Side-chain substitutions in a minibinder against a Spiroplasma PTS subunit IIB

The target was subunit IIB of a PTS sugar transporter from Spiroplasma, possibly a single domain of the full protein.

Target sequence: MIKILLTCSAGMSTLRLKANMKEYIKELNLDYEVKALGAIEAKASFAKGEKWDVVLLGPQVSYMKNDFTNIIGNAALNVIPAAVYAMVQGKETLELAMSLLEIKKGDCQKSGIN

The starting design, a minibinder of 72 residues: GVREAIRDYEEDMRQMKRIMFQAHKDFVEEGREAGLSEETIDALLGEFLDSYERVSKHRRKEFIEKVEELLN

The predicted pose of the binder on its target:
């Protein structure tokens, strides 16, 4: 199970984006889970010991990127492009998460094992 | 010390404001390039301001708590 955290304000765009991502996950039959938390709650989730594989910051909380870099450990981190977020593009957002996971997977596979 | 905590807080808030201002500009530019209406851009900018206000308030609370711990 891959766990994706959307970190943003609790706006309607975030809920719509999460729903669109989940729809694409079902279409691709992926073993992925998506959660959306406000920035403060997302930071608290790490203190509670929650494990995330990818953290995606909404553009409206991108100014907090350094805060997350310091606490996420080995999780992948990036900011959702403004246009992708504004147009609630679940496919593009999921593809960003998948791309980040491939980069990490490539690092682990330098020994040549699947 | 308290003096270091104040300096760190002020630097953190200054940097956060700078990053937020740049993110705000990038968001407007990208939204216009993607064909978003000015009404949609304005609504999403409201979310920027709300988010910044909440995070700023929370960082101030954390700063106050840190100072109180140093004084105890």
């Amino acid at each position: 199970m891959i766990k994706i955290l959307l970190t943003c304000s609790a706006g309607m765009s975030t809920l719509r984006l999460k729903a669109n991502m989940k729809e694409y996950i079902k279409e691709l039959n992926l073993d992925y889970e998506v959660k959306a938390l406000g920035a403060i709650e997302a930071k608290a989730s790490f203190a509670k010991g929650e494990k995330w594989d990818v953290v995606l910051l909404g553009p409206q909380v991108s100014y907090m990127k350094n805060d997350f870099t310091n606490i996420i450990g080995n999780a992948a981190l990036n900011v959702i492009p403004a246009a992708v977020y504004a147009m609630v593009q679940g496919k593009e957002t999921l593809e960003l998460a998948m791309s980040l996971l491939e980069i990490k997977k490539g690092d682990c596979q330098k020994s040549g094992i699947n | 010390g308290v003096r270091e905590a104040i300096r760190d807080y002020e630097e953190d808030m200054r940097q956060m404001k700078r990053i937020m201002f740049q993110a705000h500009k990038d968001f407007v530019e990208e939204g216009r390039e993607a064909g978003l209406s000015e009404e949609t851009i304005d609504a999403l900018l409201g979310e920027f301001l709300d988010s910044y206000e909440r995070v700023s308030k929370h960082r101030r609370k954390e700063f106050i708590e840190k100072v109180e711990e140093l004084l105890n």

The site centered on a target loop running from P59 to M64, which included Q60 and Y63. On one side lay a largely nonpolar helical patch formed by A82, A83, Y85, A86 and M87. On the other, helices presented I40 and the charged residues K43 and D67.

The starting binder met this surface with two helices and the loop between them. Its first helix laid M16, I19 and M20 against target Y63, while F27, E30 and the loop residue L36 reached the alanine-rich patch. Its second helix crossed the site from L44 to R59. Each step tested one substitution in the incumbent, the best design up to that point. All structures and outcomes here were computed, with each verdict resting on a score for the modelled interface and none on an experiment.

1. L36→I, in the binder's connecting loop, left predicted affinity about the same. Leucine had rested against target A86, and isoleucine did likewise. The two isomers differ in where the side chain branches, and this nonpolar contact seemed to accommodate either shape. The starting design remained the incumbent.

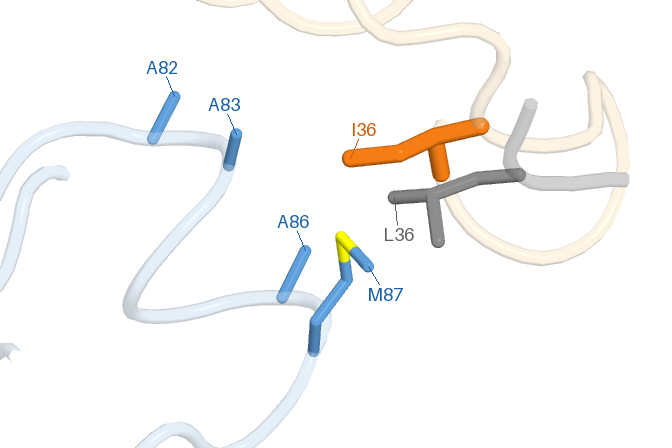
L36→I near target A82, A83, A86 and M87, with the old side chain in gray, the new one in orange and target residues in blue. The close-ups each come from a single predicted structure, whose polar contacts are dashed; a bond that most other predictions lack is treated as absent in the text.

2. E47→D, in the second helix, was computed to be neutral. The glutamate only grazed target S9, Q60 and Y85, as did the aspartate. Shortening the side chain while preserving its charge apparently mattered little for such light contacts, and E47 stayed.

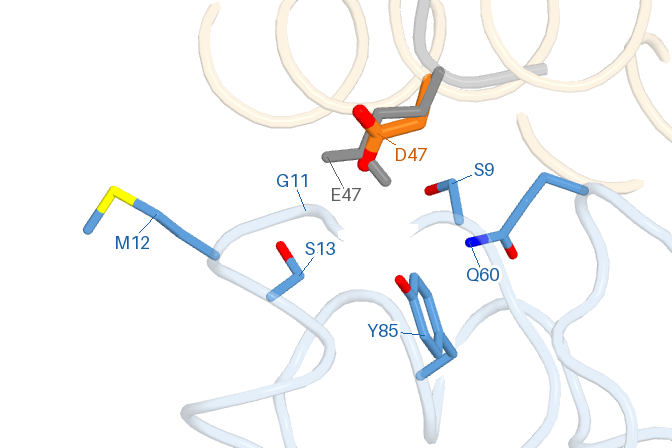
E47→D with target S9, Q60 and Y85 among the surrounding residues.

3. H58→R, farther along the second helix, gave a poorer predicted binder. Histidine had packed against target I40, but the arginine variant could not be placed on the target with confidence, so its contacts were unknown. A long, positively charged side chain may have been unwelcome near target K43, although that was only an inference from the earlier structure. H58 was retained.

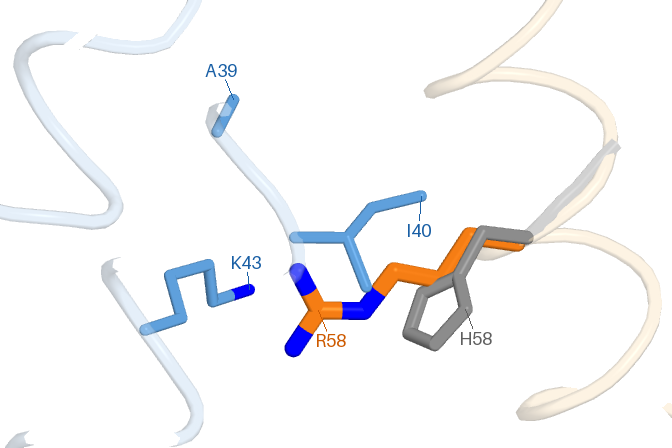
H58→R, with the variant superimposed on the earlier design's pose, beside target A39, I40 and K43.

4. With I19→D in the first helix, predicted affinity rose. Both isoleucine and aspartate lay against target Y63, and elsewhere binder V55 lost its packing with that ring. These contacts did not explain the gain. One possibility was that a small polar group suited a position near target S62 and N66 better than a branched hydrocarbon did. The D19 variant became the incumbent.

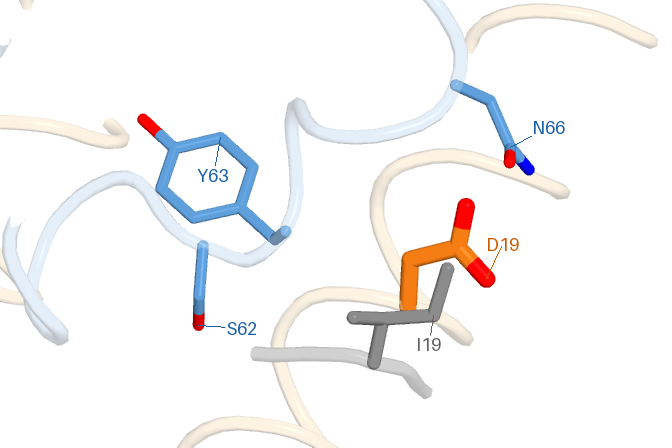
I19→D beside target S62, Y63 and N66.

5. D19→V was inferior by the score. Valine still touched target Y63, as aspartate had, so the mere presence of that contact did not distinguish them. Both valine and isoleucine had now ranked below aspartate, suggesting that the position favored polarity or disfavored branching at the beta carbon. D19 was kept.

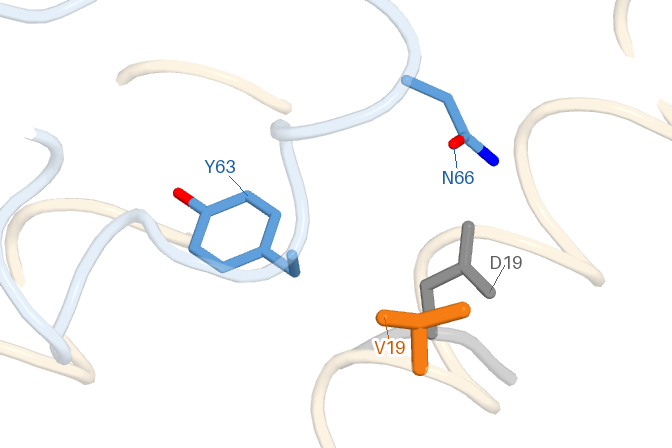
D19→V beside target Y63 and N66.

6. F48→Y, in the second helix, was computed to be unfavorable. Phenylalanine had sat against target P59 and Q60, whereas the tyrosine variant yielded no reliable binding geometry. Tyrosine adds only a hydroxyl, but that group needs room and, if buried, a hydrogen-bonding partner. Either might have been lacking beside the target loop. The incumbent was unchanged.

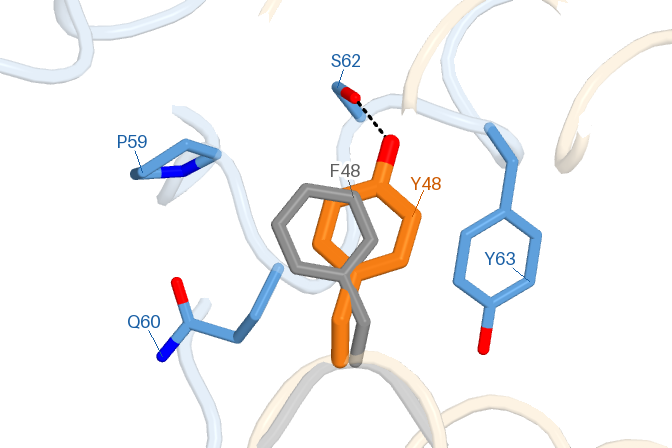
F48→Y with target P59, Q60, S62 and Y63.

7. F48→M produced a far better predicted binder. Where phenylalanine had contacted target P59 and Q60, methionine contacted Q60 and Y63. Packing shifted elsewhere too: binder E30 picked up target P81, binder L36 gained target A82 and lost M87, binder S51 settled against target Y63, and binder L44 gave up target A86. A flexible, unbranched side chain plausibly followed the contour of the loop better than either rigid aromatic ring, allowing the neighboring residues to reseat. M48 joined D19 in the new incumbent.

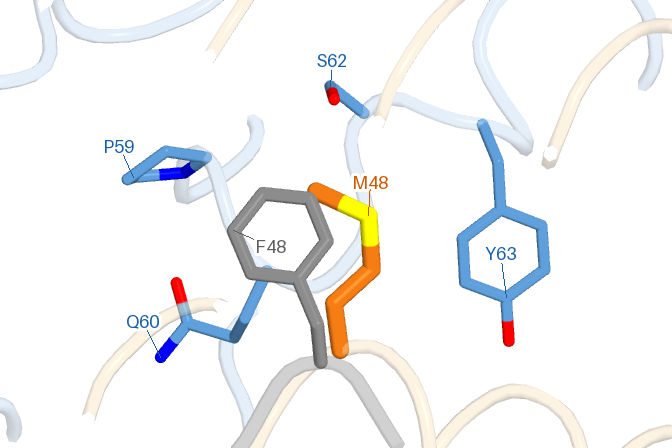
F48→M with target P59, Q60, S62 and Y63.

8. R54→E, in the second helix, made no appreciable difference to predicted affinity. Arginine and glutamate each leaned on target I40. Since reversing the charge was tolerated, the contact probably relied on the methylene groups that both side chains carry. The incumbent kept R54.

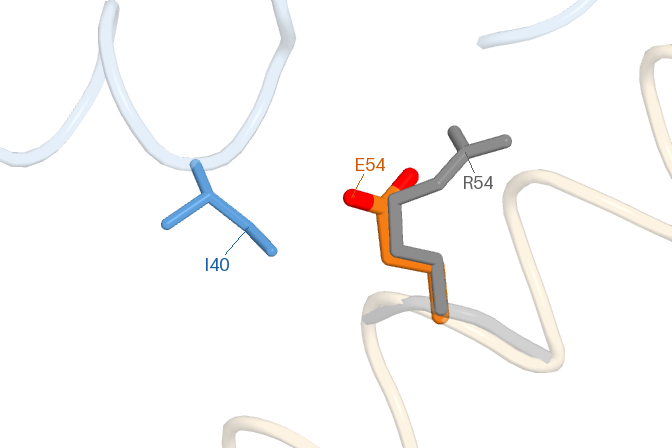
R54→E next to target I40.

9. Predicted affinity fell with S51→N, in the middle of the second helix. Serine had packed against target Y63 and hydrogen-bonded to it through both backbone and side chain. Asparagine preserved a hydrogen bond to Y63 but lost the backbone bond and the packing, touching target V61 instead. The larger amide seemed to prevent the close approach to the tyrosine that serine allowed, and S51 was retained.

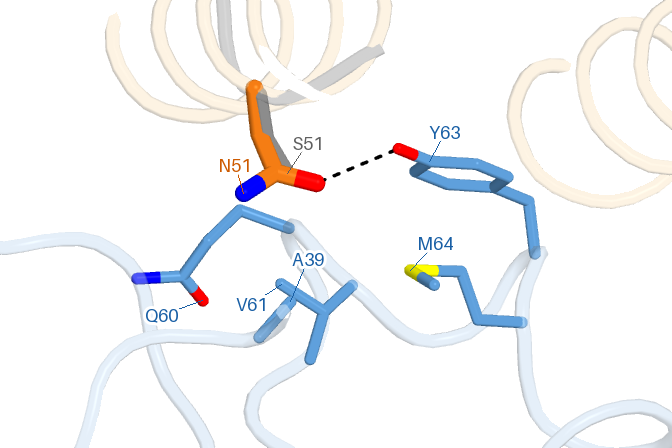
S51→N among target A39, Q60, V61, Y63 and M64.

10. R54→K was about level with the incumbent by the score. Lysine kept the positive charge but only brushed target I40, against which arginine had packed. Loosening that contact at no evident cost suggested that it contributed little. The substitution was not carried forward.

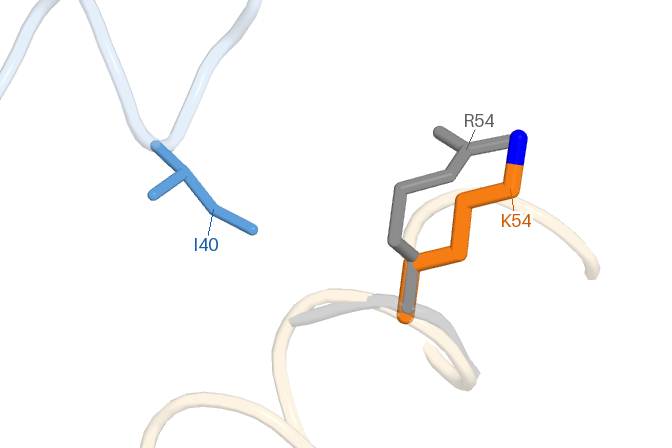
R54→K next to target I40.

11. Y52→M, in the second helix, made a poorer predicted binder. Like tyrosine, methionine packed against target Y63 and hydrogen-bonded to it through the backbone, so the contacts alone did not account for the loss. A broad aromatic ring may have offered a better surface to Y63 or braced the binder's helices more firmly. Y52 stayed.

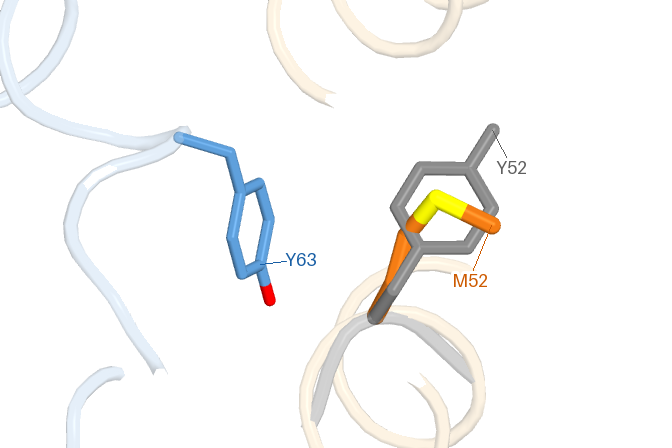
Y52→M beside target Y63.

12. F27→L, in the first helix, was computed to be favorable. Phenylalanine had pressed against target P59 and A82, while leucine scarcely reached them, and binder E30 also lost its packing with target P81. The gain therefore could not be traced to added contact at this position. Perhaps the ring had crowded the space between the target's loop and helix, and a smaller hydrophobic residue eased the fit. The new incumbent carried D19, L27 and M48.

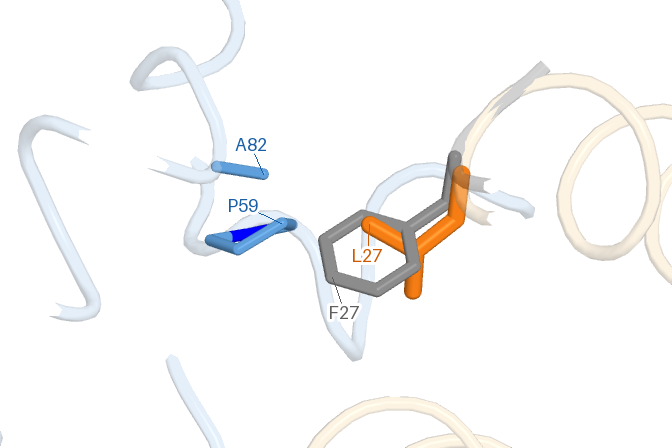
F27→L beside target P59 and A82.

13. Predicted affinity held steady with T40→V, early in the second helix. Threonine and valine each made only glancing contact with target A86. Exchanging a hydroxyl for a methyl group can help at a buried position, but here there was probably little surface to bury. T40 remained.

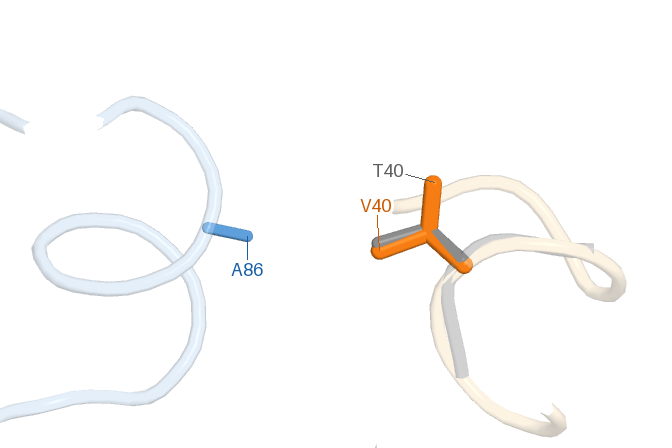
T40→V near target A86.

14. H58→Y gave a comparable predicted binder. Tyrosine lay against target I40 just as histidine had. Taken with the poorer result for arginine, this suggested that a flat ring suited the position and that its exact size mattered little. The incumbent kept its histidine.

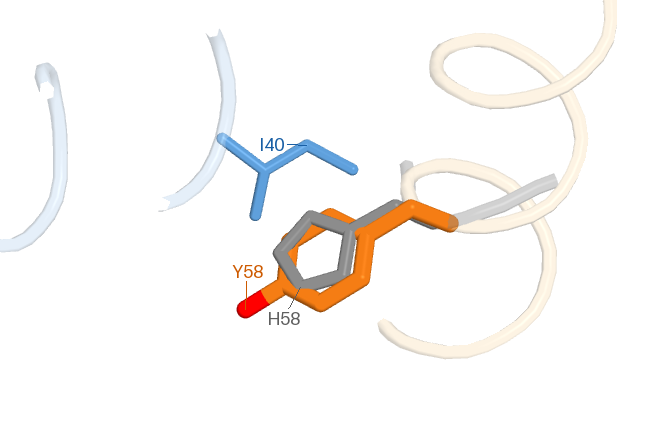
H58→Y next to target I40.

15. M20→R, in the first helix, was neither superior nor inferior by the score. Arginine took over methionine's contact with target Y63, while binder D19 regained packing with Y63 and binder E30 with target P81. Arginine can lie against an aromatic ring using its aliphatic stem or its guanidinium group, which may explain the tolerance. The additional contacts brought no clear benefit, and M20 was kept.

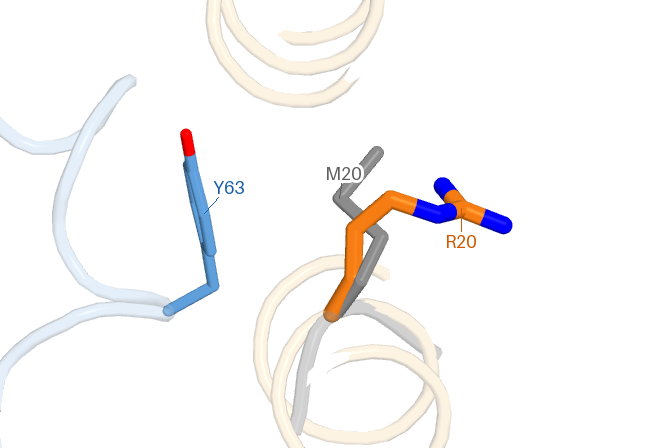
M20→R beside target Y63.

16. R54→K, now tested in the design containing L27, was again computed to be neutral. In this background even arginine only skimmed target I40, and lysine did the same. That fitted a peripheral role for position 54, and the incumbent stood.

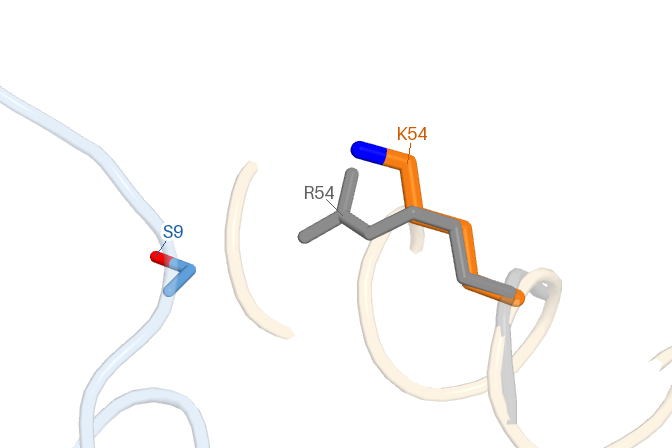
R54→K shown with target S9.

17. L36→F, in the connecting loop, lowered predicted affinity. Leucine and phenylalanine both contacted target A82, A83 and A86, and in the variant binder E30 gained packing with target P81, so no lost contact explained the result. Because isoleucine had been tolerated in the starting design, the aromatic ring may simply have been too bulky or rigid for this patch. L36 was retained.

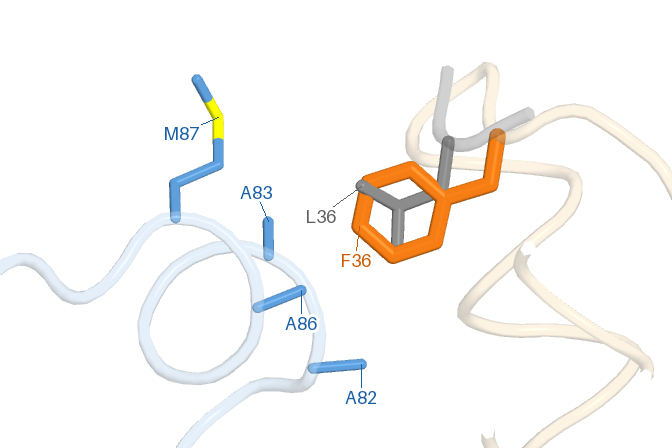
L36→F near target A82, A83, A86 and M87.

The best design of the series combined I19→D, F27→L and F48→M. It was a far better predicted binder than the starting design, and its interface was modelled with confidence.

Final sequence: GVREAIRDYEEDMRQMKRDMFQAHKDLVEEGREAGLSEETIDALLGEMLDSYERVSKHRRKEFIEKVEELLN

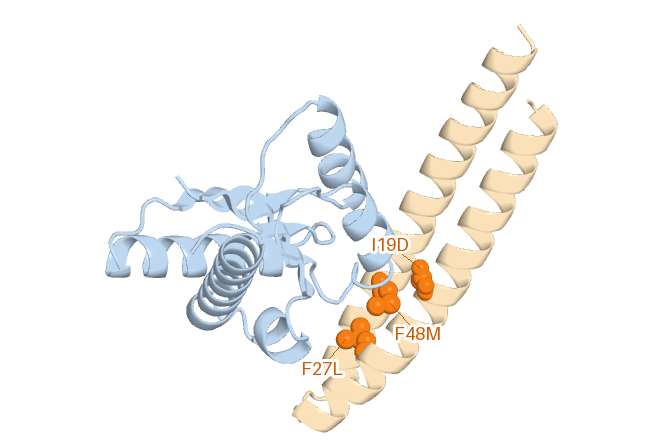
The whole final complex, with the target in pale blue, the binder in pale orange and the side chains that differ from the start (D19, L27 and M48) as orange spheres.

The predictions favored a binder that closely surrounded target Y63. In the final model, binder M16, M20 and A23 packed against it from the first helix, and M48, S51 and Y52 from the second, with S51 and Y52 also supplying hydrogen bonds. The largest computed gain came from flexible methionine at position 48, where it touched both Q60 and Y63 of the target. Binder position 51 favored small serine over asparagine, and position 52 favored aromatic tyrosine over methionine. Position 20 accepted methionine or arginine, while position 19 did best with aspartate, although that residue no longer packed against Y63 in the final model.

Toward the target's alanine-rich patch, the predictions favored medium-sized aliphatic side chains: leucine at binder position 27, and leucine or isoleucine at 36. Across the site, they favored a ring, histidine or tyrosine, at binder position 58 against target I40. The model also showed binder E30 hydrogen-bonded to the backbone of target A82, binder L44 and V55 against target Y85 and M64 respectively, and binder R59 in a salt bridge with target D67, though close to the like charge of target K43. Those positions were never varied, so their importance was untested. Binder E47 ended up hydrogen-bonded to target Q60, but had been varied only while its contacts were slight.

Binder positions 40 and 54 were indifferent to the substitutions tried. The choices to avoid, by these predictions, were aromatic rings at binder positions 27, 36 and 48, beta-branched hydrophobic residues at 19, asparagine at 51, methionine at 52 and arginine at 58.